# Fitting a minibinder to a Chloroflexota peroxidase

A phenylalanine on one of the target's helices presents its ring to the binder, amid a stretch of leucines and other nonpolar side chains. The target is a peroxidase from Chloroflexota, possibly a single domain of it, and the binder is a 94-residue minibinder. All structures and outcomes here come from a structural model, so they are plausible predictions that no experiment has checked.

Target sequence: MTKRQRALATVAEKLSSTPTRMVEGDWQPLRDLGFDDQACLEVAHIVGLFNYLTRLADGLGLQLDPETLEAAETGIALKRAES

Starting binder: QRVDLGVLFLSSASPPTARILERVFETPDDRRSRDAVAGALVAADGDEEAALRYVRRVYRQVARKLGLSDRWVEAEVSLHRDRLRRAVARLARQ

Computed backbone of the complex, before any changes:
């Protein structure tokens, strides 16, 4: 992973798992890479959106379709975008 | 709960992004954190389509479980499209 990807992953992980423990310094690695306030806000929006979707799926007990299960076992991304 | 939403990201991402996400999913994990990490990385890679496929697959499975229509699925996806587009546009440039 690049420095950019690692910084994003670190912020997203903490913001998702322990959002109440975020401090100003947690954003600094992104700021050092040139993320302005609006870019950091968009990181927070994406984390929140995917937390929302995960809670929806978990709360409803959703099941993976067979195509998605196959991709996960092989690590091969699904090739369709047409659906 | 049997759904692993990180699996949906792996199945939706381009091969270079999928290889990165595989490393993210190898650690012991909070599933919620994994999917949020994957979402941030996909958006920063500029891959709006992978993010939209994740959203659509979640709502397609909701619709399958609750007997809702494909039209309902696309309506729910459309509510998120602008949010995703803004995030991807901002993050891909950083």
């Amino acid at each position: 992973m690049t420095k950019r990807q690692r910084a994003l992953a670190t912020v997203a992980e903490k913001l998702s798992s322990t959002p109440t423990r975020m401090v100003e310094g947690d954003w600094q690695p992104l700021r050092d890479l040139g993320f302005d306030d609006q870019a950091c806000l968009e990181v927070a929006h994406i984390v929140g959106l995917f937390n929302y979707l995960t809670r929806l799926a978990d709360g409803l007990g959703l099941q993976l379709d067979p195509e998605t299960l196959e991709a996960a076992e092989t690590g091969i991304a699904l090739k369709r975008a047409e659906s | 709960q049997r759904v692993d939403l990180g699996v949906l990201f792996l199945s939706s991402a381009s091969p270079p992004t999928a290889r990165i996400l595989e490393r993210v999913f190898e650690t012991p994990d909070d599933r919620r954190s994994r999917d949020a990490v994957a979402g941030a990385l996909v958006a920063a890679d500029g891959d709006e389509e992978a993010a939209l496929r994740y959203v659509r697959r979640v709502y397609r499975q909701v619709a399958r479980k609750l007997g809702l229509s494909d039209r309902w699925v696309e309506a729910e996806v459309s509510l998120h499209r602008d949010r995703l587009r803004r995030a991807v546009a901002r993050l891909a440039r950083q």

That phenylalanine is the target's Phe50, met by the binder's Phe9 and Tyr54. Every mutation is in the binder, and each variant is compared with the template, the best design so far.

## The third helix and its surroundings

Q: Binder Ala13 has no steady contact, while Leu41 rests against the target's Gln5 and Leu8. What happens with glutamate in place of Ala13 and threonine in place of Leu41?

A: Computed binding goes down, and the binder shifts its pose. Glu13 finds no partner, and Thr41 keeps Gln5 but loses Leu8. The shorter, more polar threonine may cover this patch poorly, though either mutation could be responsible.

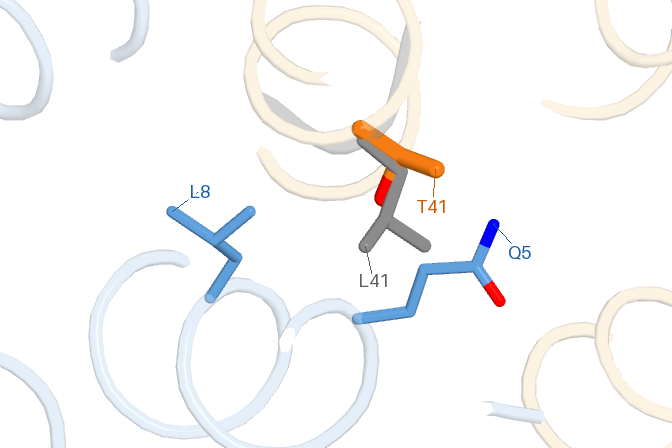
Threonine in place of Leu41 near target Gln5 and Leu8, with the old side chain gray, the new one orange and target residues blue. Here and below, any dashes link polar atoms that lie close in one sampled model; the text counts only contacts that most of the models share.

Q: Lys65 only grazes the target's Leu60, Gly61 and Leu62. Does glutamate in place of Lys65 matter?

A: Computed binding holds steady. Glu65 lies against Leu62, and reversing the charge probably costs little because these neighbors are uncharged.

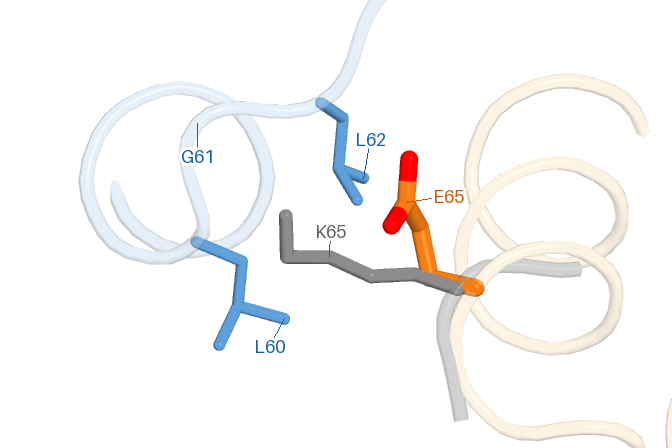
Glutamate in place of Lys65, with target Leu60, Gly61 and Leu62.

Q: Ile20 just brushes the target's Gln5. What about tyrosine in place of Ile20?

A: There is no real change in computed binding. The ring reaches the target's Met1, but a contact at the tip of a chain may be too exposed to help.

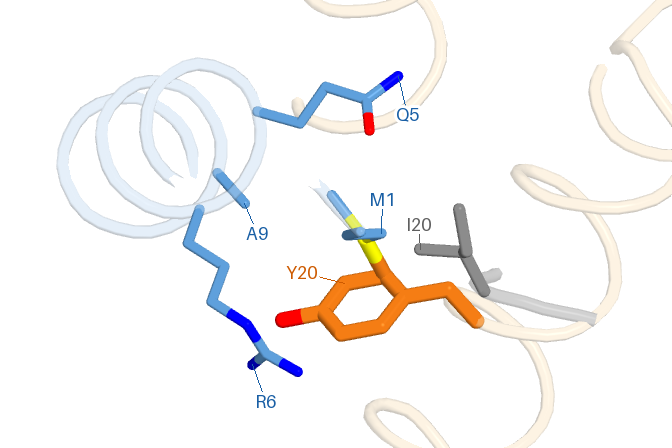
Tyrosine in place of Ile20, with target Met1, Gln5, Arg6 and Ala9.

Q: Ala40 makes only light contact with the target's Ala12 and Ile46. What does valine in place of Ala40 do?

A: Computed binding goes up, and this variant becomes the template. Val40 nestles among the target's Leu8, Ala12, Val43 and Ile46. Its extra methyl groups probably fill a nonpolar hollow that alanine leaves partly empty.

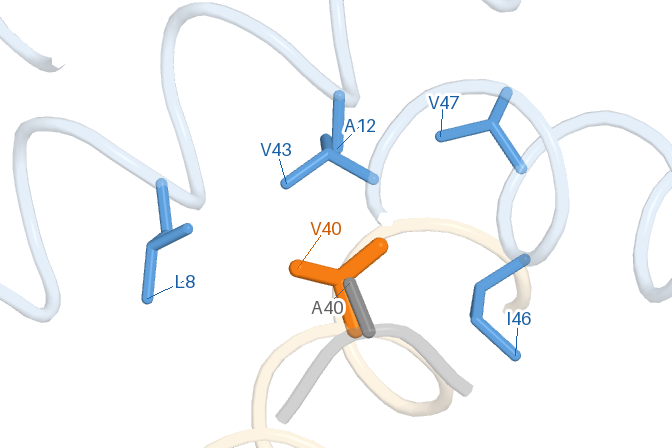
Valine in place of Ala40, with target Leu8, Ala12, Val43, Ile46 and Val47.

## Where the third and fifth helices meet the target

Q: Leu91 sits against the target's Phe35, Ala39, Glu42 and Val43, and its backbone hydrogen-bonds to Arg4. How does tyrosine in place of Leu91 fare?

A: Computed binding goes down sharply. Tyr91 keeps most of those partners but loses Ala39, while binder Val40 and Leu41 lose packing too. The long, rigid ring may wedge the surfaces apart.

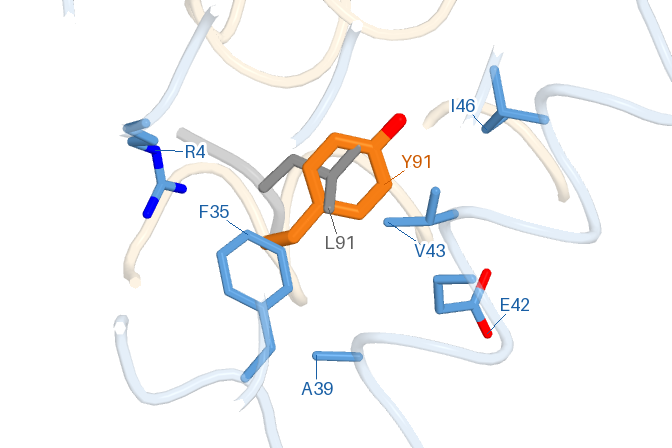
Tyrosine in place of Leu91, with target Arg4, Phe35, Ala39, Glu42 and Val43.

Q: Binder Ala43 now scarcely reaches the target's Ile46. What follows from phenylalanine in place of Ala43?

A: The result is a large drop in computed binding. Phe43 meets Ile46 and Phe50, but binder Leu41 leaves target Leu8, and binder His80 leaves target Leu49 and Tyr52. There is probably too little room for a ring.

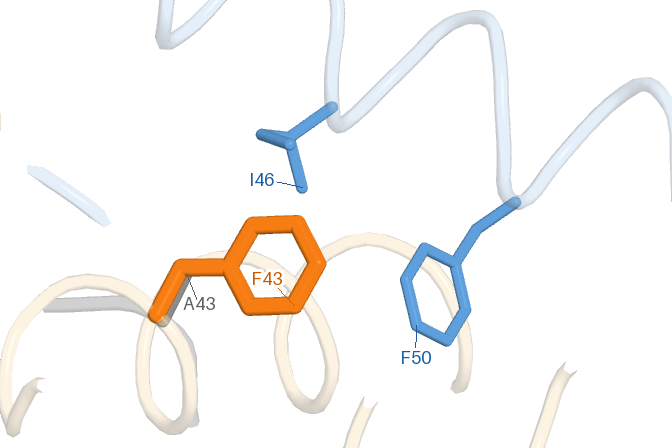
Phenylalanine in place of Ala43, with target Ile46 and Phe50.

Q: Ser33 touches the target's Glu13, and Val40 occupies its hollow. What about histidine in place of Ser33 with leucine in place of Val40?

A: Down goes computed binding. His33 still touches Glu13, but Leu40 loses Ala12, and nearby binder Ala36 and Val37 give up contacts. Leucine may be too long for the hollow, although the histidine could contribute.

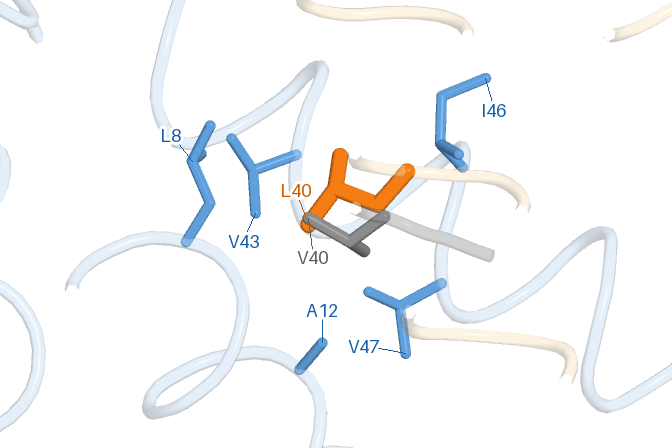
Leucine in place of Val40, with target Leu8, Ala12, Val43, Ile46 and Val47.

Q: Leu41 covers the target's Gln5 and Leu8, while Gln94 lies on Phe35 and Ala39 and hydrogen-bonds with Arg4 and Phe35. What comes of methionine in place of Leu41 and glutamate in place of Gln94?

A: Computed binding goes down. Met41 adds the target's Ala9, but Glu94 keeps only a faint contact with Arg4. Losing the glutamine's interactions may outweigh the addition, though the mutations are not tested separately.

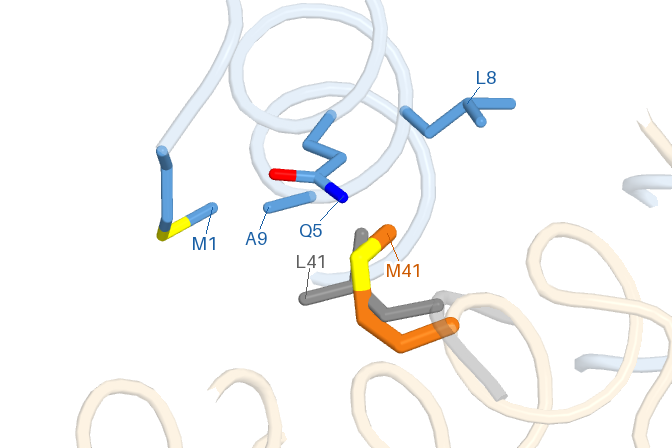
Methionine in place of Leu41, with target Met1, Gln5, Leu8 and Ala9.

Q: Gly39 skims the target's Ile46 and Phe50. What is the effect of arginine in place of Gly39?

A: This variant sends computed binding down. Arg39 lies on Phe50, while binder Arg2 loses its salt bridge to target Asp58 and binder Val3 leaves target Leu62. A long, charged side chain in this nonpolar spot may displace the binder's N-terminus.

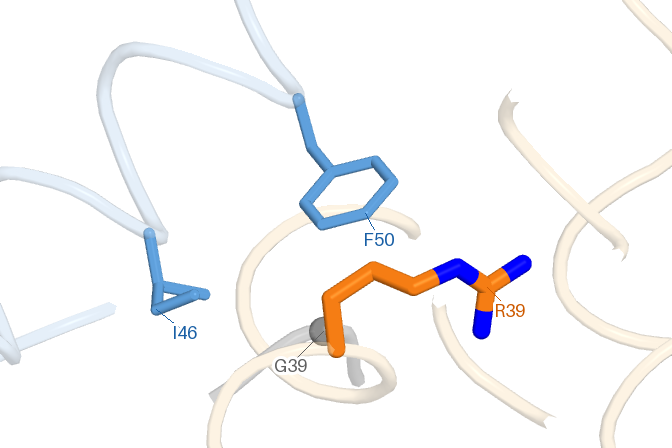
Arginine in place of Gly39, with target Ile46 and Phe50.

## The fourth helix and the flanks

Q: Ala51 has no lasting contact, and Tyr59 hydrogen-bonds to the target's Tyr52 while resting on Leu53 and Leu56. What happens with leucine in place of Ala51 and phenylalanine in place of Tyr59?

A: Computed binding goes up, and both mutations join Val40 in the template. Leu51 reaches Phe50, and Phe59 trades the hydrogen bond for packing against Tyr52, keeping both leucines. Nonpolar side chains seem to suit this oily face, but neither mutation can be credited alone.

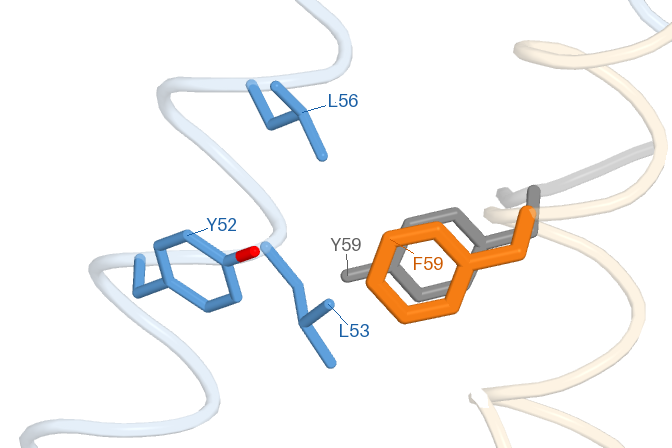
Phenylalanine in place of Tyr59, with target Tyr52, Leu53 and Leu56.

Q: Glu26 makes no steady contact, and Leu41 still covers the target's Gln5 and Leu8. How about tryptophan in place of Glu26 and tyrosine in place of Leu41?

A: The pair brings computed binding down. Trp26 stays clear of the target. Tyr41 touches Met1, Gln5 and Ala9 and hydrogen-bonds to Gln5's backbone, but loses Leu8. Leucine may simply fit better, though the tryptophan clouds that inference.

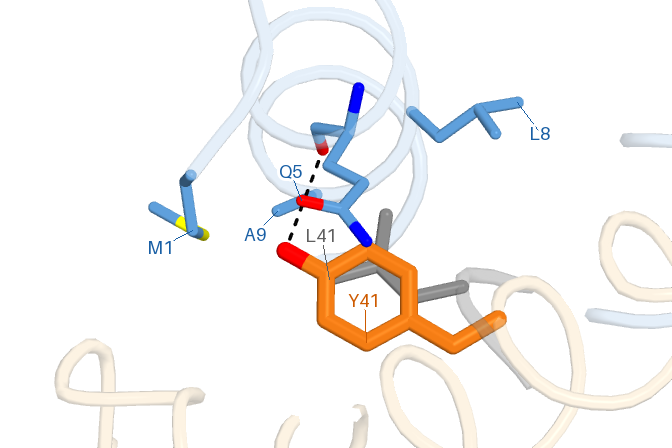
Tyrosine in place of Leu41, with target Met1, Gln5, Leu8 and Ala9.

Q: Glu22 is in marginal contact with the target's Lys79. What does arginine in place of Glu22 change?

A: Computed binding stays about level. Arg22 is just as loosely associated with Lys79, so charge probably matters little here.

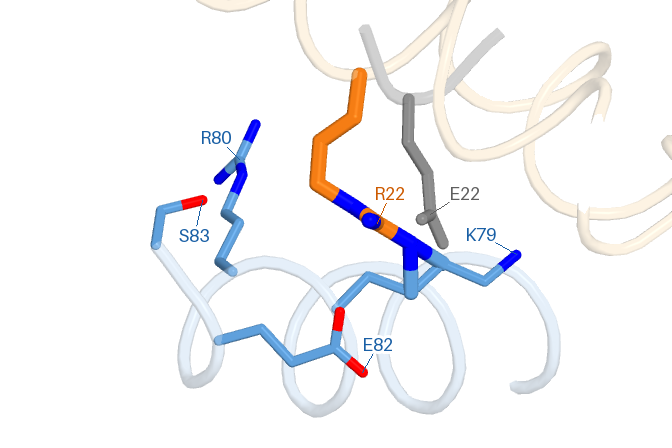
Arginine in place of Glu22, with target Lys79, Arg80, Glu82 and Ser83.

## The fifth helix and the central hollow

Q: Arg90 forms a salt bridge with the target's Asp36 and a hydrogen bond with Gln38, while Leu91 lies against Phe35, Ala39, Glu42 and Val43. What follows from leucine in place of Arg90 and glutamate in place of Leu91?

A: Computed binding goes down steeply. Leu90 touches Phe35, Ala39 and Glu42 without the polar bonds, and Glu91 withdraws, only brushing Arg4. A carboxylate probably suits this largely nonpolar niche badly, especially beside Glu42, though both mutations may contribute.

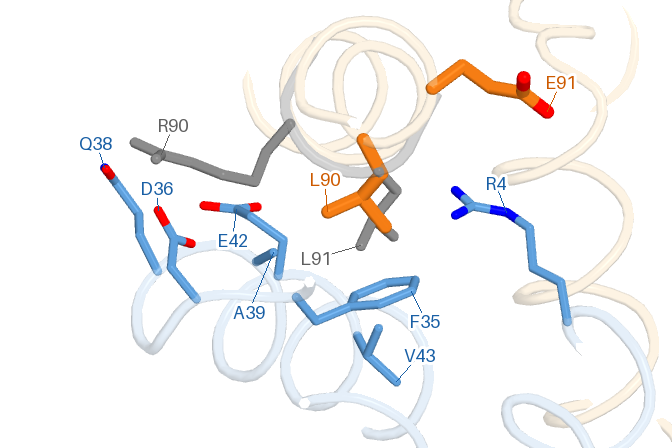
Leucine in place of Arg90 and glutamate in place of Leu91, with target Arg4, Phe35, Asp36, Gln38, Ala39, Glu42 and Val43.

Q: Gly39 grazes the target's Ile46 and Phe50, and Val40 contacts Leu8, Ala12, Val43 and Ile46. What about alanine in place of both Gly39 and Val40?

A: Computed binding goes down. Binder Ala39 gains Phe50, but Ala40 hardly reaches Ala12 and Ile46. Reopening the hollow is the likely cost, consistent with valine's earlier gain.

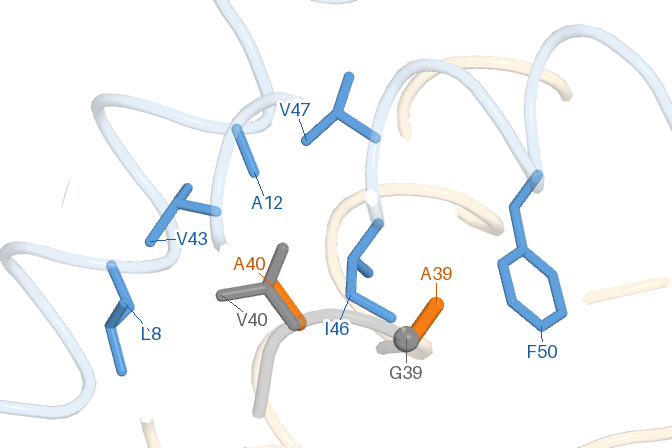
Alanine in place of Val40 and Gly39, with target Leu8, Ala12, Val43, Ile46 and Phe50.

Q: In this template, Lys65 touches the target's Leu60 and Leu62 and hydrogen-bonds to Leu60's backbone, while Arg90 bonds with Asp36 and Gln38. What results from asparagine in place of Lys65 and glutamine in place of Arg90?

A: Computed binding is essentially unchanged. Asn65 keeps Leu62 and bonds to the backbone of target Gln63. Gln90 lies on Gln38, Ala39 and Glu42 without the salt bridge. That bridge may be dispensable, although a new one between binder Arg64 and target Asp65 could compensate.

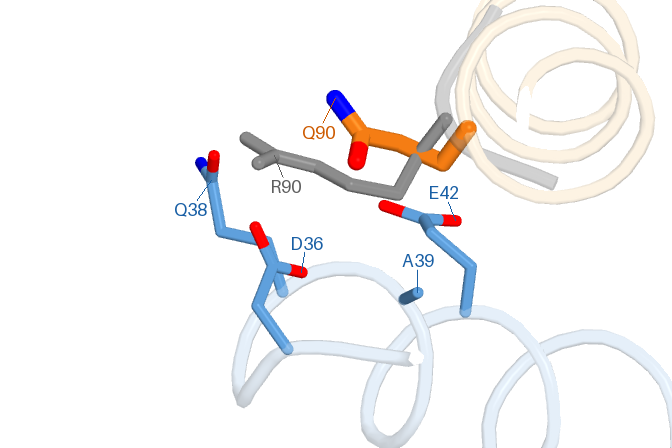
Glutamine in place of Arg90, with target Asp36, Gln38, Ala39 and Glu42.

Q: Val40 sits among the target's Leu8, Ala12, Val43 and Ile46. How does phenylalanine in place of Val40 do?

A: Computed binding goes far down. Phe40 and binder Val37 both lose Ala12, and binder Leu91 loses target Ala39. The ring probably overfills the hollow and props the helices apart.

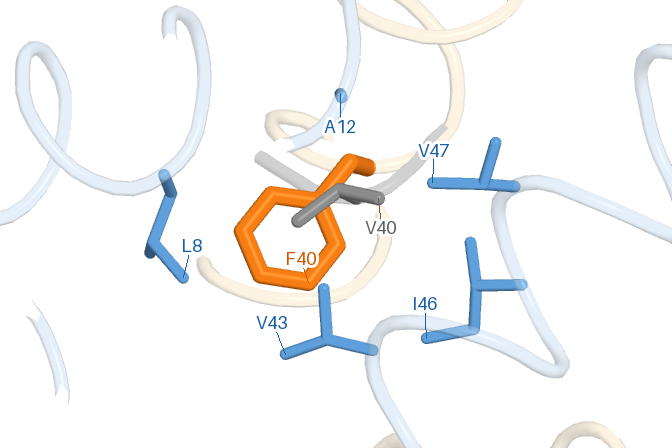
Phenylalanine in place of Val40, with target Leu8, Ala12, Val43, Ile46 and Val47.

## The rim and the third helix

Q: Gln61 rests on the target's Leu62 and Leu64. Does phenylalanine in place of Gln61 make a difference?

A: Computed binding remains much the same. The ring touches the same leucines, suggesting that this loop accepts either side chain.

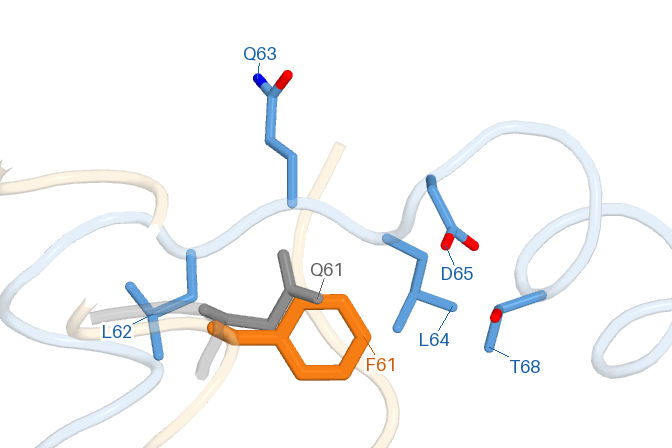
Phenylalanine in place of Gln61, with target Leu62, Gln63, Leu64, Asp65 and Thr68.

Q: Pro28, in the loop before the third helix, has no regular target partner. What happens with valine in place of Pro28?

A: Computed binding goes up, and Val28 enters the template. It settles against the target's Glu13. That small contact hardly explains the gain, and removing proline's backbone restraint may also help.

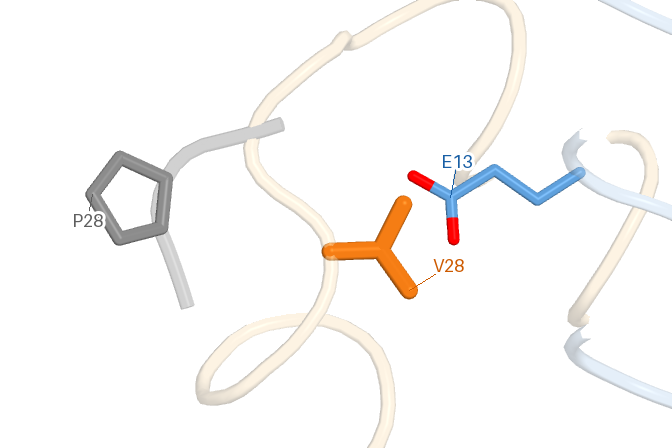
Valine in place of Pro28 near target Glu13, with the old binder laid onto the new pose.

Q: Binder Ala43 has no steady contact in this template. What about serine in place of Ala43?

A: Computed binding shows no clear change. Ser43 lightly touches the target's Ile46. Given the phenylalanine result, size seems to matter more here than polarity.

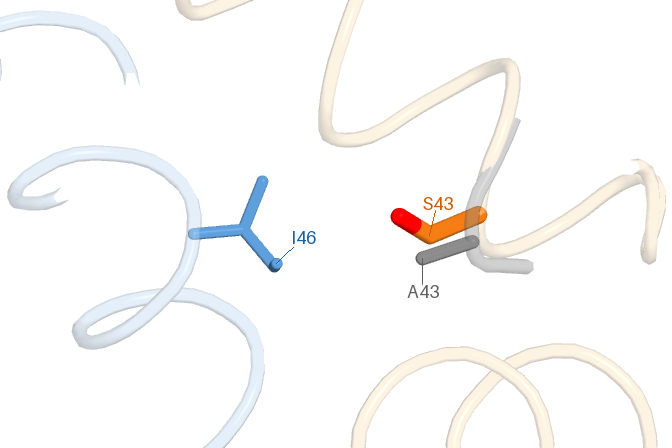
Serine in place of Ala43, with target Ile46.

## What this target wants

The best design carries valine in place of Pro28, valine in place of Ala40, leucine in place of Ala51 and phenylalanine in place of Tyr59. Its computed binding is far above that of the starting design, and its interface is predicted with confidence.

Final binder: QRVDLGVLFLSSASPPTARILERVFETVDDRRSRDAVAGVLVAADGDEEALLRYVRRVFRQVARKLGLSDRWVEAEVSLHRDRLRRAVARLARQ

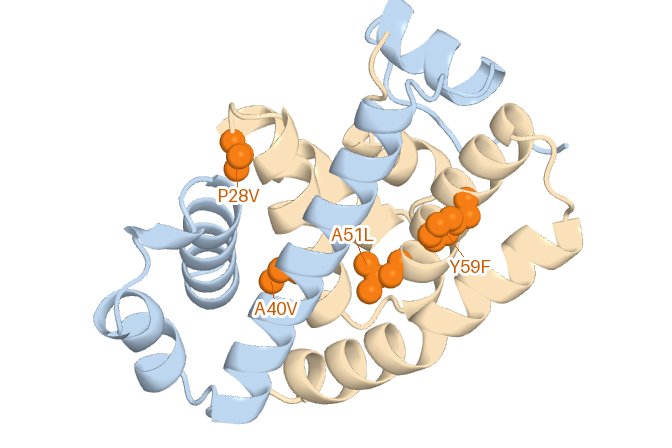
The final complex, with the target pale blue, the binder pale orange and side chains that differ from the start as orange spheres.

The predictions favor nonpolar side chains of carefully matched size. Binder position 40 does best with valine, between the target's Leu8, Ala12, Val43 and Ile46. Leucine is favored at 91, against target Phe35 and Val43, and appears preferable at 41, against target Leu8, though its replacements always accompany another mutation. Leu51 and Phe59 are favored as a pair over the target's Phe50, Leu53 and Leu56, and valine is preferred to proline at 28.

The model favors keeping binder positions 39 and 43 small. It disfavors aromatic rings at 40, 43 and 91, and probably glutamate at 91 or 94. The substitutions tried at 20, 22, 61 and 65 make little difference. Extra contacts offer no guarantee of better predicted binding, since a bulky side chain can gain partners while its neighbors lose theirs.